Designing a minibinder for a single-stranded DNA-binding protein

The target is the single-stranded DNA-binding protein of a Chloroflexota bacterium.

Target sequence: MHQPINQVRLRGFLTEPARLFVSRSGQPRLTFRLEVWIDDTNLPPKKPAGVDYFSVVAFGSQFVGLATDLVRGREVSVAGRLRSRDLDTAAQQVVTEVVAQEITVLETRAQAQRERSLQMVLN

Starting binder: MLSREELEELARRLYDLIMEYREKGGEDDERLEFLVSAYKEILSVDNPEQRKKLLEEFIETVERALA

The predicted pose of the binder on its target:
């Protein structure tokens, strides 16, 4: 019997700010929706290949420090695994989510300049 | 062992930091909405040790965002 394999690697953009939820026992959970462009190098540059959307959940306090960086339009890299949840047991509706194990916030020059400009206004 | 006064002081400090963020032009910022929602979530934590840990971590996060 082979060991199970469940690994996902994604790079994309947040469609909205991340949300923080905390269980009554104090376990934090970040959630966000990731827009991942379908890149097919065989397609013409002007024709979009399409977009996939993935729900991402990240458990644990190690992700709290990233939370204010997880804003709309932020590019991130996610490594994790898929999980399935029953959305409605009576209707047999199941959703698939990405459970993040690592999140890397990616900065472009434009994003870094925009953040610095916002910091100067807020200070 | 945590005192109620210590937890209340941390919660007040986080509230004040979030209000400072808002006063500096963040009132309609989606980041402000996140900060307010997270504050409410942290205050609902029953375990005082975990609430303290989250308050301290989030205070540091907001302080970095203000700097």
């Amino acid at each position: 019997m082979h060991q199970p394999i469940n690994q996902v690697r994604l790079r994309g953009f947040l469609t909205e700010p991340a949300r923080l939820f905390v269980s009554r026992s104090g376990q934090p959970r970040l959630t966000f929706r990731l827009e991942v462009w379908i890149d097919d190098t065989n397609l013409p540059p002007k024709k979009p290949a399409g977009v996939d959307y993935f729900s991402v959940v990240a458990f644990g306090s190690q992700f709290v420090g990233l939370a204010t960086d997880l804003v709309r339009g932020r590019e991130v890299s996610v490594a994790g695994r898929l999980r399935s949840r029953d959305l409605d047991t009576a209707a047999q509706q199941v959703v698939t989510e990405v459970v993040a194990q690592e999140i890397t916030v990616l900065e472009t020059r434009a994003q870094a300049q925009r953040e610095r400009s916002l910091q100067m206004v807020l200070n | 062992m945590l005192s109620r006064e210590e937890l209340e002081e941390l919660a007040r400090r986080l509230y004040d930091l979030i209000m400072e963020y808002r006063e500096k032009g963040g009132e309609d910022d989606e980041r402000l909405e996140f900060l307010v929602s997270a504050y409410k979530e942290i205050l609902s934590v029953d375990n005082p040790e975990q609430r303290k840990k989250l308050l301290e971590e989030f205070i540091e996060t907001v302080e970095r965002a203000l700097a």

Every structure and binding outcome described here is computed rather than measured.

1. The starting binder, our first reference, has no reliably modelled position on the target, so the contacts of its Phe34 (helix 2) and Leu54 (helix 3) are unknown. How do F34Y and L54K change affinity? Prediction: they probably lower it. The variant cannot be placed reliably either, so contacts offer no explanation.

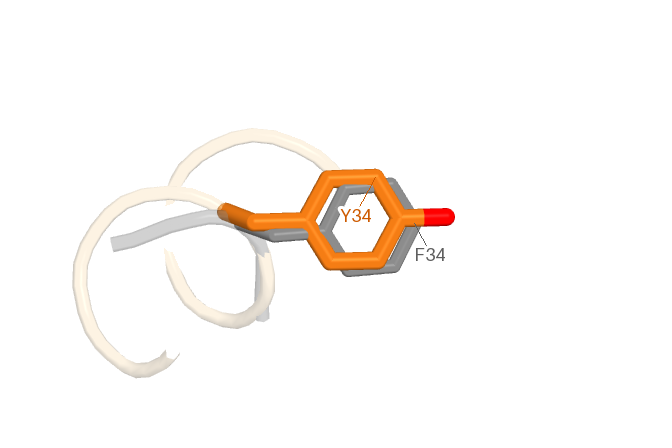
F34Y, with the old binder laid onto the new pose and no target residue near enough to draw; close-ups show old side chains gray, new ones orange and target residues blue. Here and below, any dashes link polar atoms that lie close in one sampled model; the text counts only contacts that most of the models share.

2. Would F34Y alone, which adds a hydroxyl to the binder's Phe34, be a step backward? Prediction: yes, binding worsens. Tyrosine is unfavorable even without L54K, but with no dependable pose the cause is unclear.

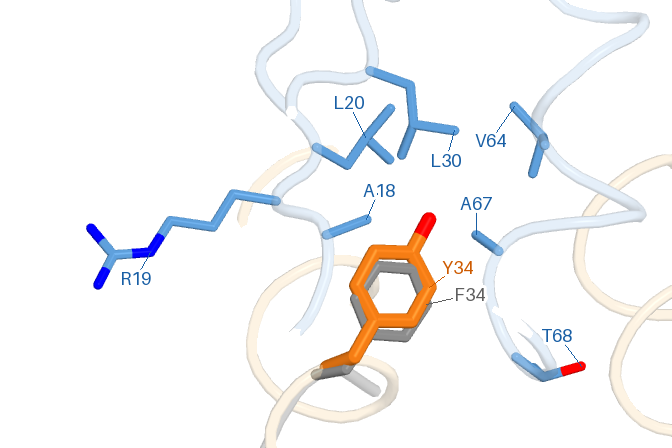
F34Y, with target residues including Ala18, Leu20, Val64, Ala67 and Thr68.

3. The binder's Phe34 and Glu41, both in helix 2, have no known contacts. Do F34I and E41Q cost anything in binding? Prediction: no, they gain binding. A defined pose appears, with Ile34 against target Pro17 and Ala67. Gln41 hydrogen-bonds to the backbone of target Leu20 and Val22 and rests against Phe21 and Val22. An amide can both donate and accept hydrogen bonds, which may suit this strand, although neither mutation is tested alone. Both enter the reference.

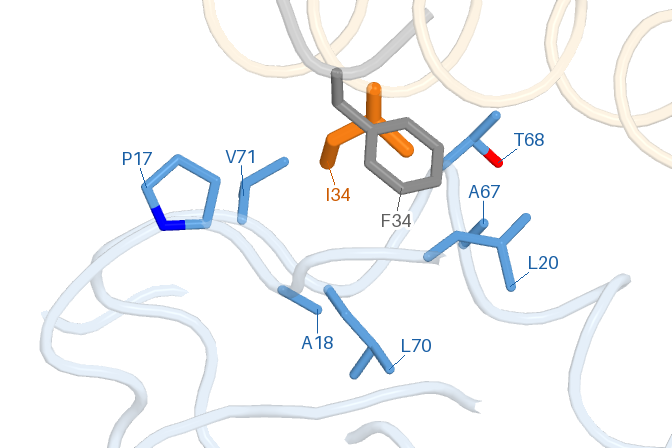
F34I, with target residues including Pro17, Leu20, Ala67 and Thr68.

4. The binder's Gln41 holds that strand, while its Gln50, in helix 3, touches target Gly26 and hydrogen-bonds to its backbone. Is binding stronger or weaker with Q41M and Q50R? Prediction: weaker. The pose becomes uncertain again. Methionine cannot reproduce the amide's hydrogen bonds, a plausible cause, but Q50R may share the blame.

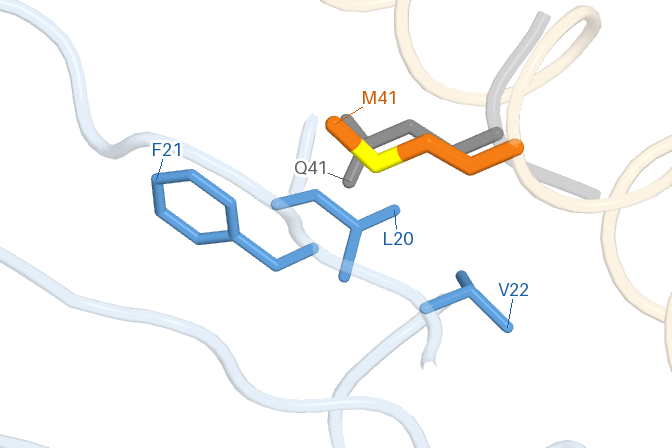
Q41M, with target Leu20, Phe21 and Val22.

5. The binder's loop residue Asp46 shares a backbone-to-backbone hydrogen bond with target Arg24, and its Phe58, in helix 3, lies against target Val64. Is it true that D46E and F58L would leave binding unaffected? Prediction: no, binding would rise. Glu46 keeps the hydrogen bond, leans on Arg24 and forms a salt bridge with it, while Leu58 only grazes Val64. Glutamate's longer reach may help, though the two effects cannot be separated. Both mutations are kept.

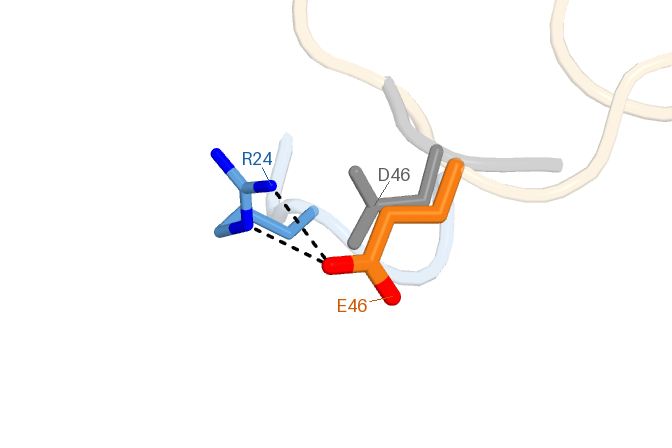
D46E, with target Arg24.

6. The binder's Glu57, in helix 3, just brushes target Ser61 and Val64. How does E57I change affinity? Prediction: it probably raises it. Ile57 settles against both, suggesting that this patch of target helix prefers a nonpolar partner. The gain comes even though binder Ala38 loses contact with target Leu20 and binder Glu46 loses its salt bridge, so that bridge seems dispensable. E57I joins the reference.

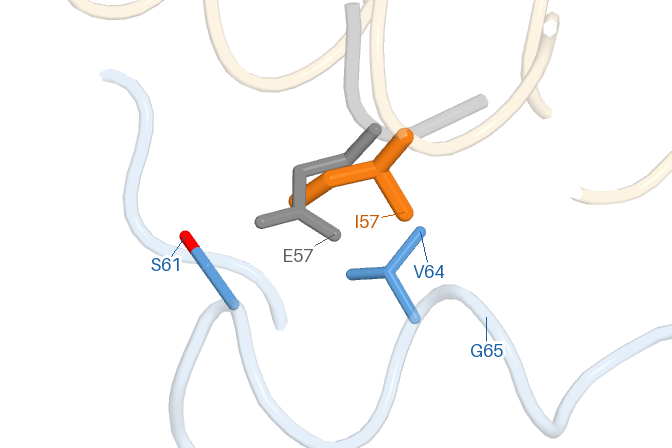
E57I, with target Ser61, Val64 and Gly65.

7. The binder's Ile34 now rests on target Ala67. Would I34F, restoring the original residue, be a step backward? Prediction: no, more like standing still. Phe34 reaches target Leu20, Ala67 and Thr68, and binder Leu54 meets target Pro28, but binder Gln50 loses its hydrogen bond to target Gly26. These changes may cancel out. The tie also hints that E41Q mattered more than F34I in variant 3. The reference keeps Ile34.

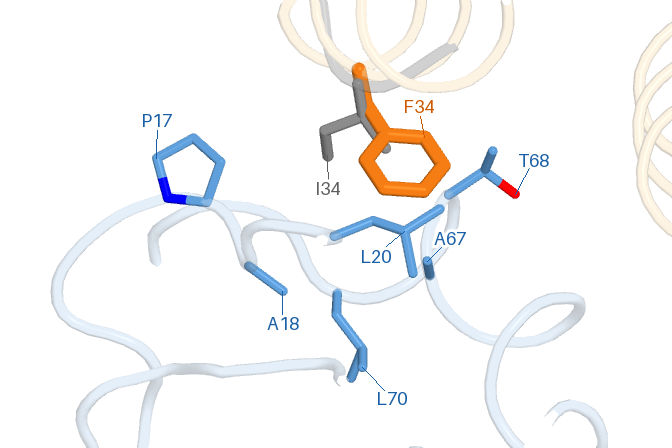
I34F, with target residues including Pro17, Leu20, Ala67 and Thr68.

8. The binder's Ser44, at the end of helix 2, makes only faint contact with target Arg24. Does S44R cost anything in binding? Prediction: no, it gains binding. Arg44 makes equally faint contact, and binder Gln41 stops packing against target Val22, so the contacts do not explain the improvement. S44R is carried forward.

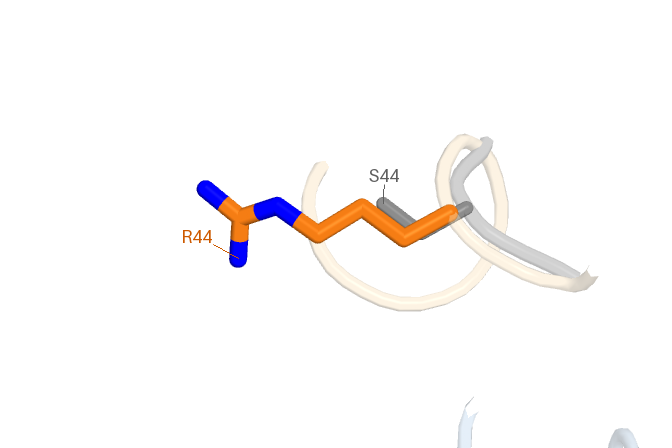
S44R, with no target residue near enough to draw.

9. In helix 2, the binder's Glu30 touches target Pro17 and forms a salt bridge with target Arg72, while its Arg44 skims target Arg24. Which word fits binding with E30R and R44Y, stronger or weaker? Prediction: weaker, by a large margin. Arg30 still touches Pro17 but has no salt bridge, and Tyr44 hardly reaches Arg24. A positive charge near Arg72 may be repelled, and giving up Arg44 may also hurt.

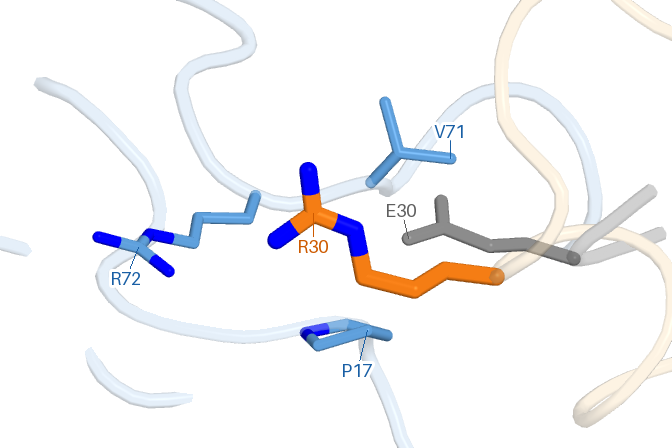
E30R, with target Pro17, Val71 and Arg72.

10. The binder's Arg31 hydrogen-bonds to the backbone of target Thr68, touches Val71 and sits near the like-charged Arg74. Further along helix 2, its Ser37 grazes target Leu20. Is it true that R31K and S37Y would leave binding unaffected? Prediction: no, binding would drop. Lys31 touches Thr68 without the hydrogen bond, Tyr37 lies against target Leu20 and Phe21, and binder Gln41 regains its packing with target Val22. The lost bond may outweigh the added contact, or the bulky tyrosine may fit poorly.

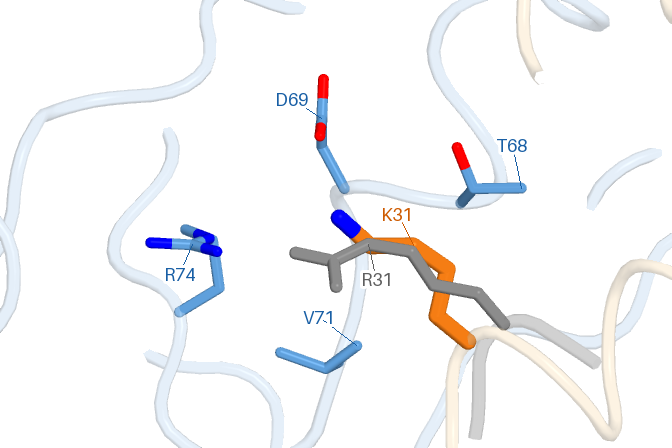
R31K, with target Thr68, Asp69, Val71 and Arg74.

11. The reference's Ser37 brushes target Leu20, and its Glu46 lies against target Arg24, their backbones hydrogen-bonded. How do S37Y and E46K change affinity? Prediction: they probably lower it sharply. Tyr37 meets target Phe21, while Lys46 retains only the backbone bond. Repulsion between lysine and Arg24 is plausible, although Tyr37, present in both this variant and the previous one, is also suspect.

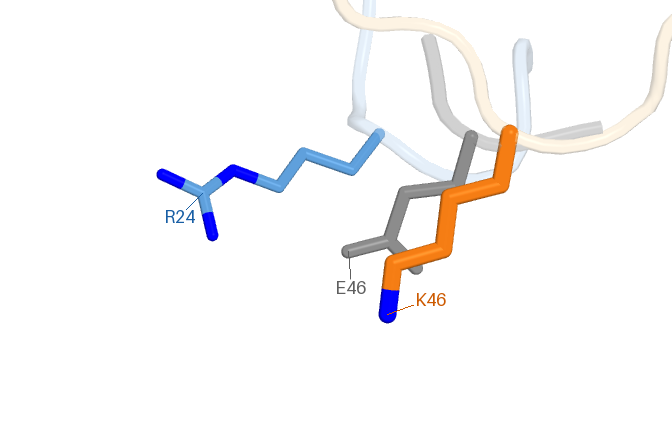
E46K, with target Arg24.

12. The binder's Leu35 (helix 2) presses against target Thr68, and its Lys53 (helix 3) lightly touches target Ser61. Would L35T with K53N be a step backward? Prediction: yes, binding worsens greatly. Thr35 scarcely reaches Thr68, Asn53 has no lasting contact, and binder Arg64 loses its hydrogen bond to the backbone of target Gly65. Renewed packing of binder Ile34 with target Pro17, and of binder Gln41 with target Val22, does not compensate. The shorter side chains may leave the target helix poorly covered, though neither is tested alone.

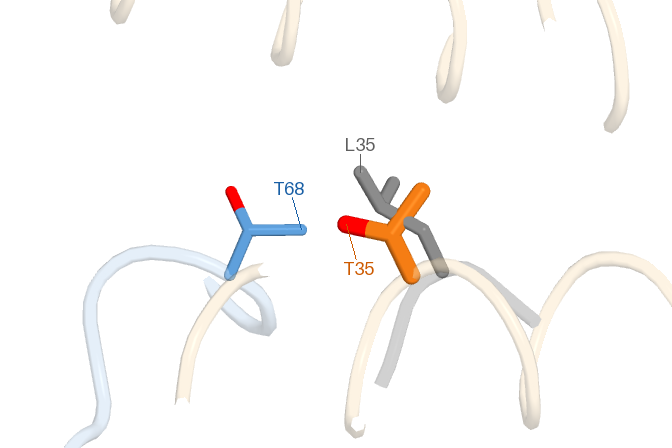
L35T, with target Thr68.

13. The binder's Glu30 touches target Pro17 and pairs with the charge of target Arg72. Does E30Q cost anything in binding? Prediction: no cost; binding holds. Gln30 contacts target Pro17 and Val71 and trades the salt bridge for a hydrogen bond to the Arg72 backbone. A negative charge therefore seems optional, and the missing bridge alone is unlikely to explain variant 9. The reference keeps Glu30.

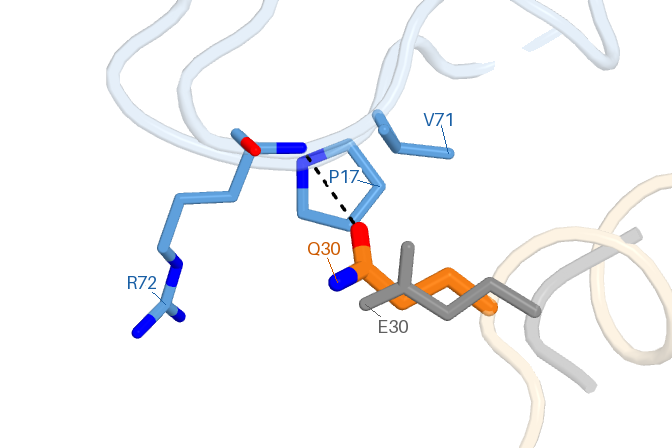
E30Q, with target Pro17, Val71 and Arg72.

14. The binder's loop residue Asn47 has no consistent contact with the target. Is binding stronger or weaker with N47E? Prediction: neither; about equal. Glu47 only skims target Arg24 and Ser25, probably too lightly for its charge to matter. The mutation is not kept.

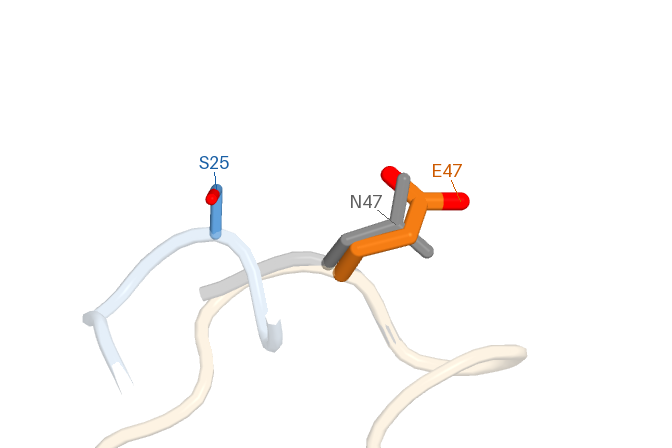
N47E, with target Ser25.

15. The binder's loop residue Val45 and its Gln50 both rest on target Gly26, with Gln50 also hydrogen-bonded to that residue's backbone. Is it true that V45Y and Q50S would leave binding unaffected? Prediction: no, binding would drop steeply. The variant has no trustworthy pose. Tyrosine may crowd the surface at Gly26, or serine may be too short to reach it.

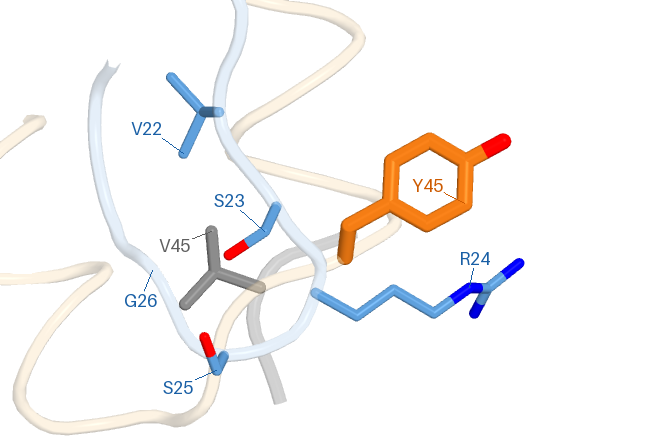
V45Y, with the variant laid onto the earlier design's pose, beside target Val22, Ser23, Arg24, Ser25 and Gly26.

16. In helix 3, the binder's Gln50 touches and hydrogen-bonds to target Gly26, while its Ala65 has no regular partner. How do Q50W and A65L change affinity? Prediction: they probably raise it. Trp50 gives up the hydrogen bond but spreads across target Gly26, Gln27, Pro28 and Ser61. Leu65 reaches target Thr68, while binder Thr61 loses contact with target Gly65. Both larger side chains probably bury more surface, and either could account for the gain. Both are kept.

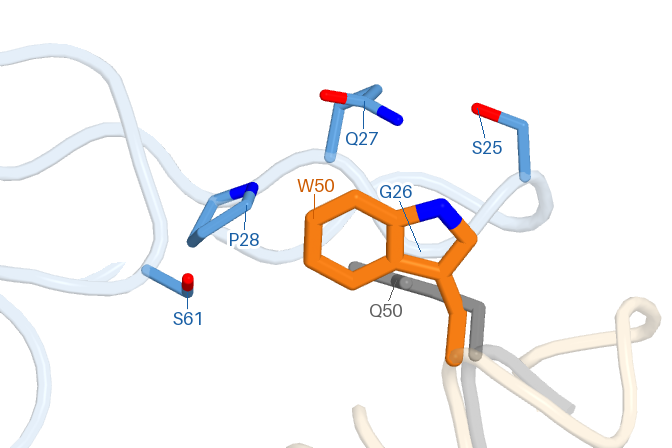
Q50W, with target Ser25, Gly26, Gln27, Pro28 and Ser61.

The best design overall is variant 16, carrying F34I, E41Q, S44R, D46E, Q50W, E57I, F58L and A65L. Its interface is modelled with confidence, and it is predicted to bind far better than the starting binder.

Final sequence: MLSREELEELARRLYDLIMEYREKGGEDDERLEILVSAYKQILRVENPEWRKKLLEILIETVERLLA

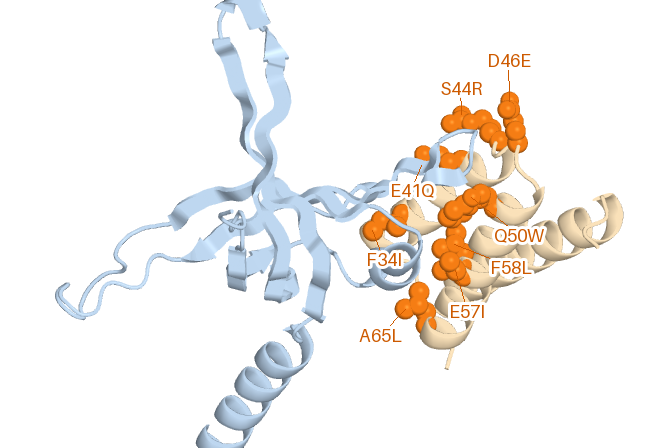
The whole final complex, with the target pale blue, the binder pale orange and side chains that differ from the start as orange spheres.

What does this target want from a binder? The predictions favor nonpolar cover along the target's helical stretch from Ser61 to Thr68, supplied by binder Ile34 (or phenylalanine), Leu35, Ile57, Leu58 and Leu65. Of these, Ile57 has the clearest individual support. Around target Gly26, the favored arrangement is a compact valine at binder position 45 and a broad aromatic ring at 50.

The favored polar contacts mostly involve the target's backbone. Binder Gln41 bonds to it at Leu20 and Val22, binder Arg31 at Thr68, and binder Arg64 at Gly65, alongside a salt bridge to target Asp69. Glutamate or glutamine suits binder position 30, near target Arg72, and glutamate suits position 46, beside target Arg24. Arginine is favored over serine at binder position 44, for no evident structural reason.

The predictions argue against tyrosine at binder position 34, at least in the starting design. With less certainty, because the mutations come in pairs, they also discourage positive charges at 30 and 46, tyrosine at 37, 44 and 45, shorter polar side chains at 35, 50 and 53, and replacements that remove the hydrogen bonds of Arg31 or Gln41.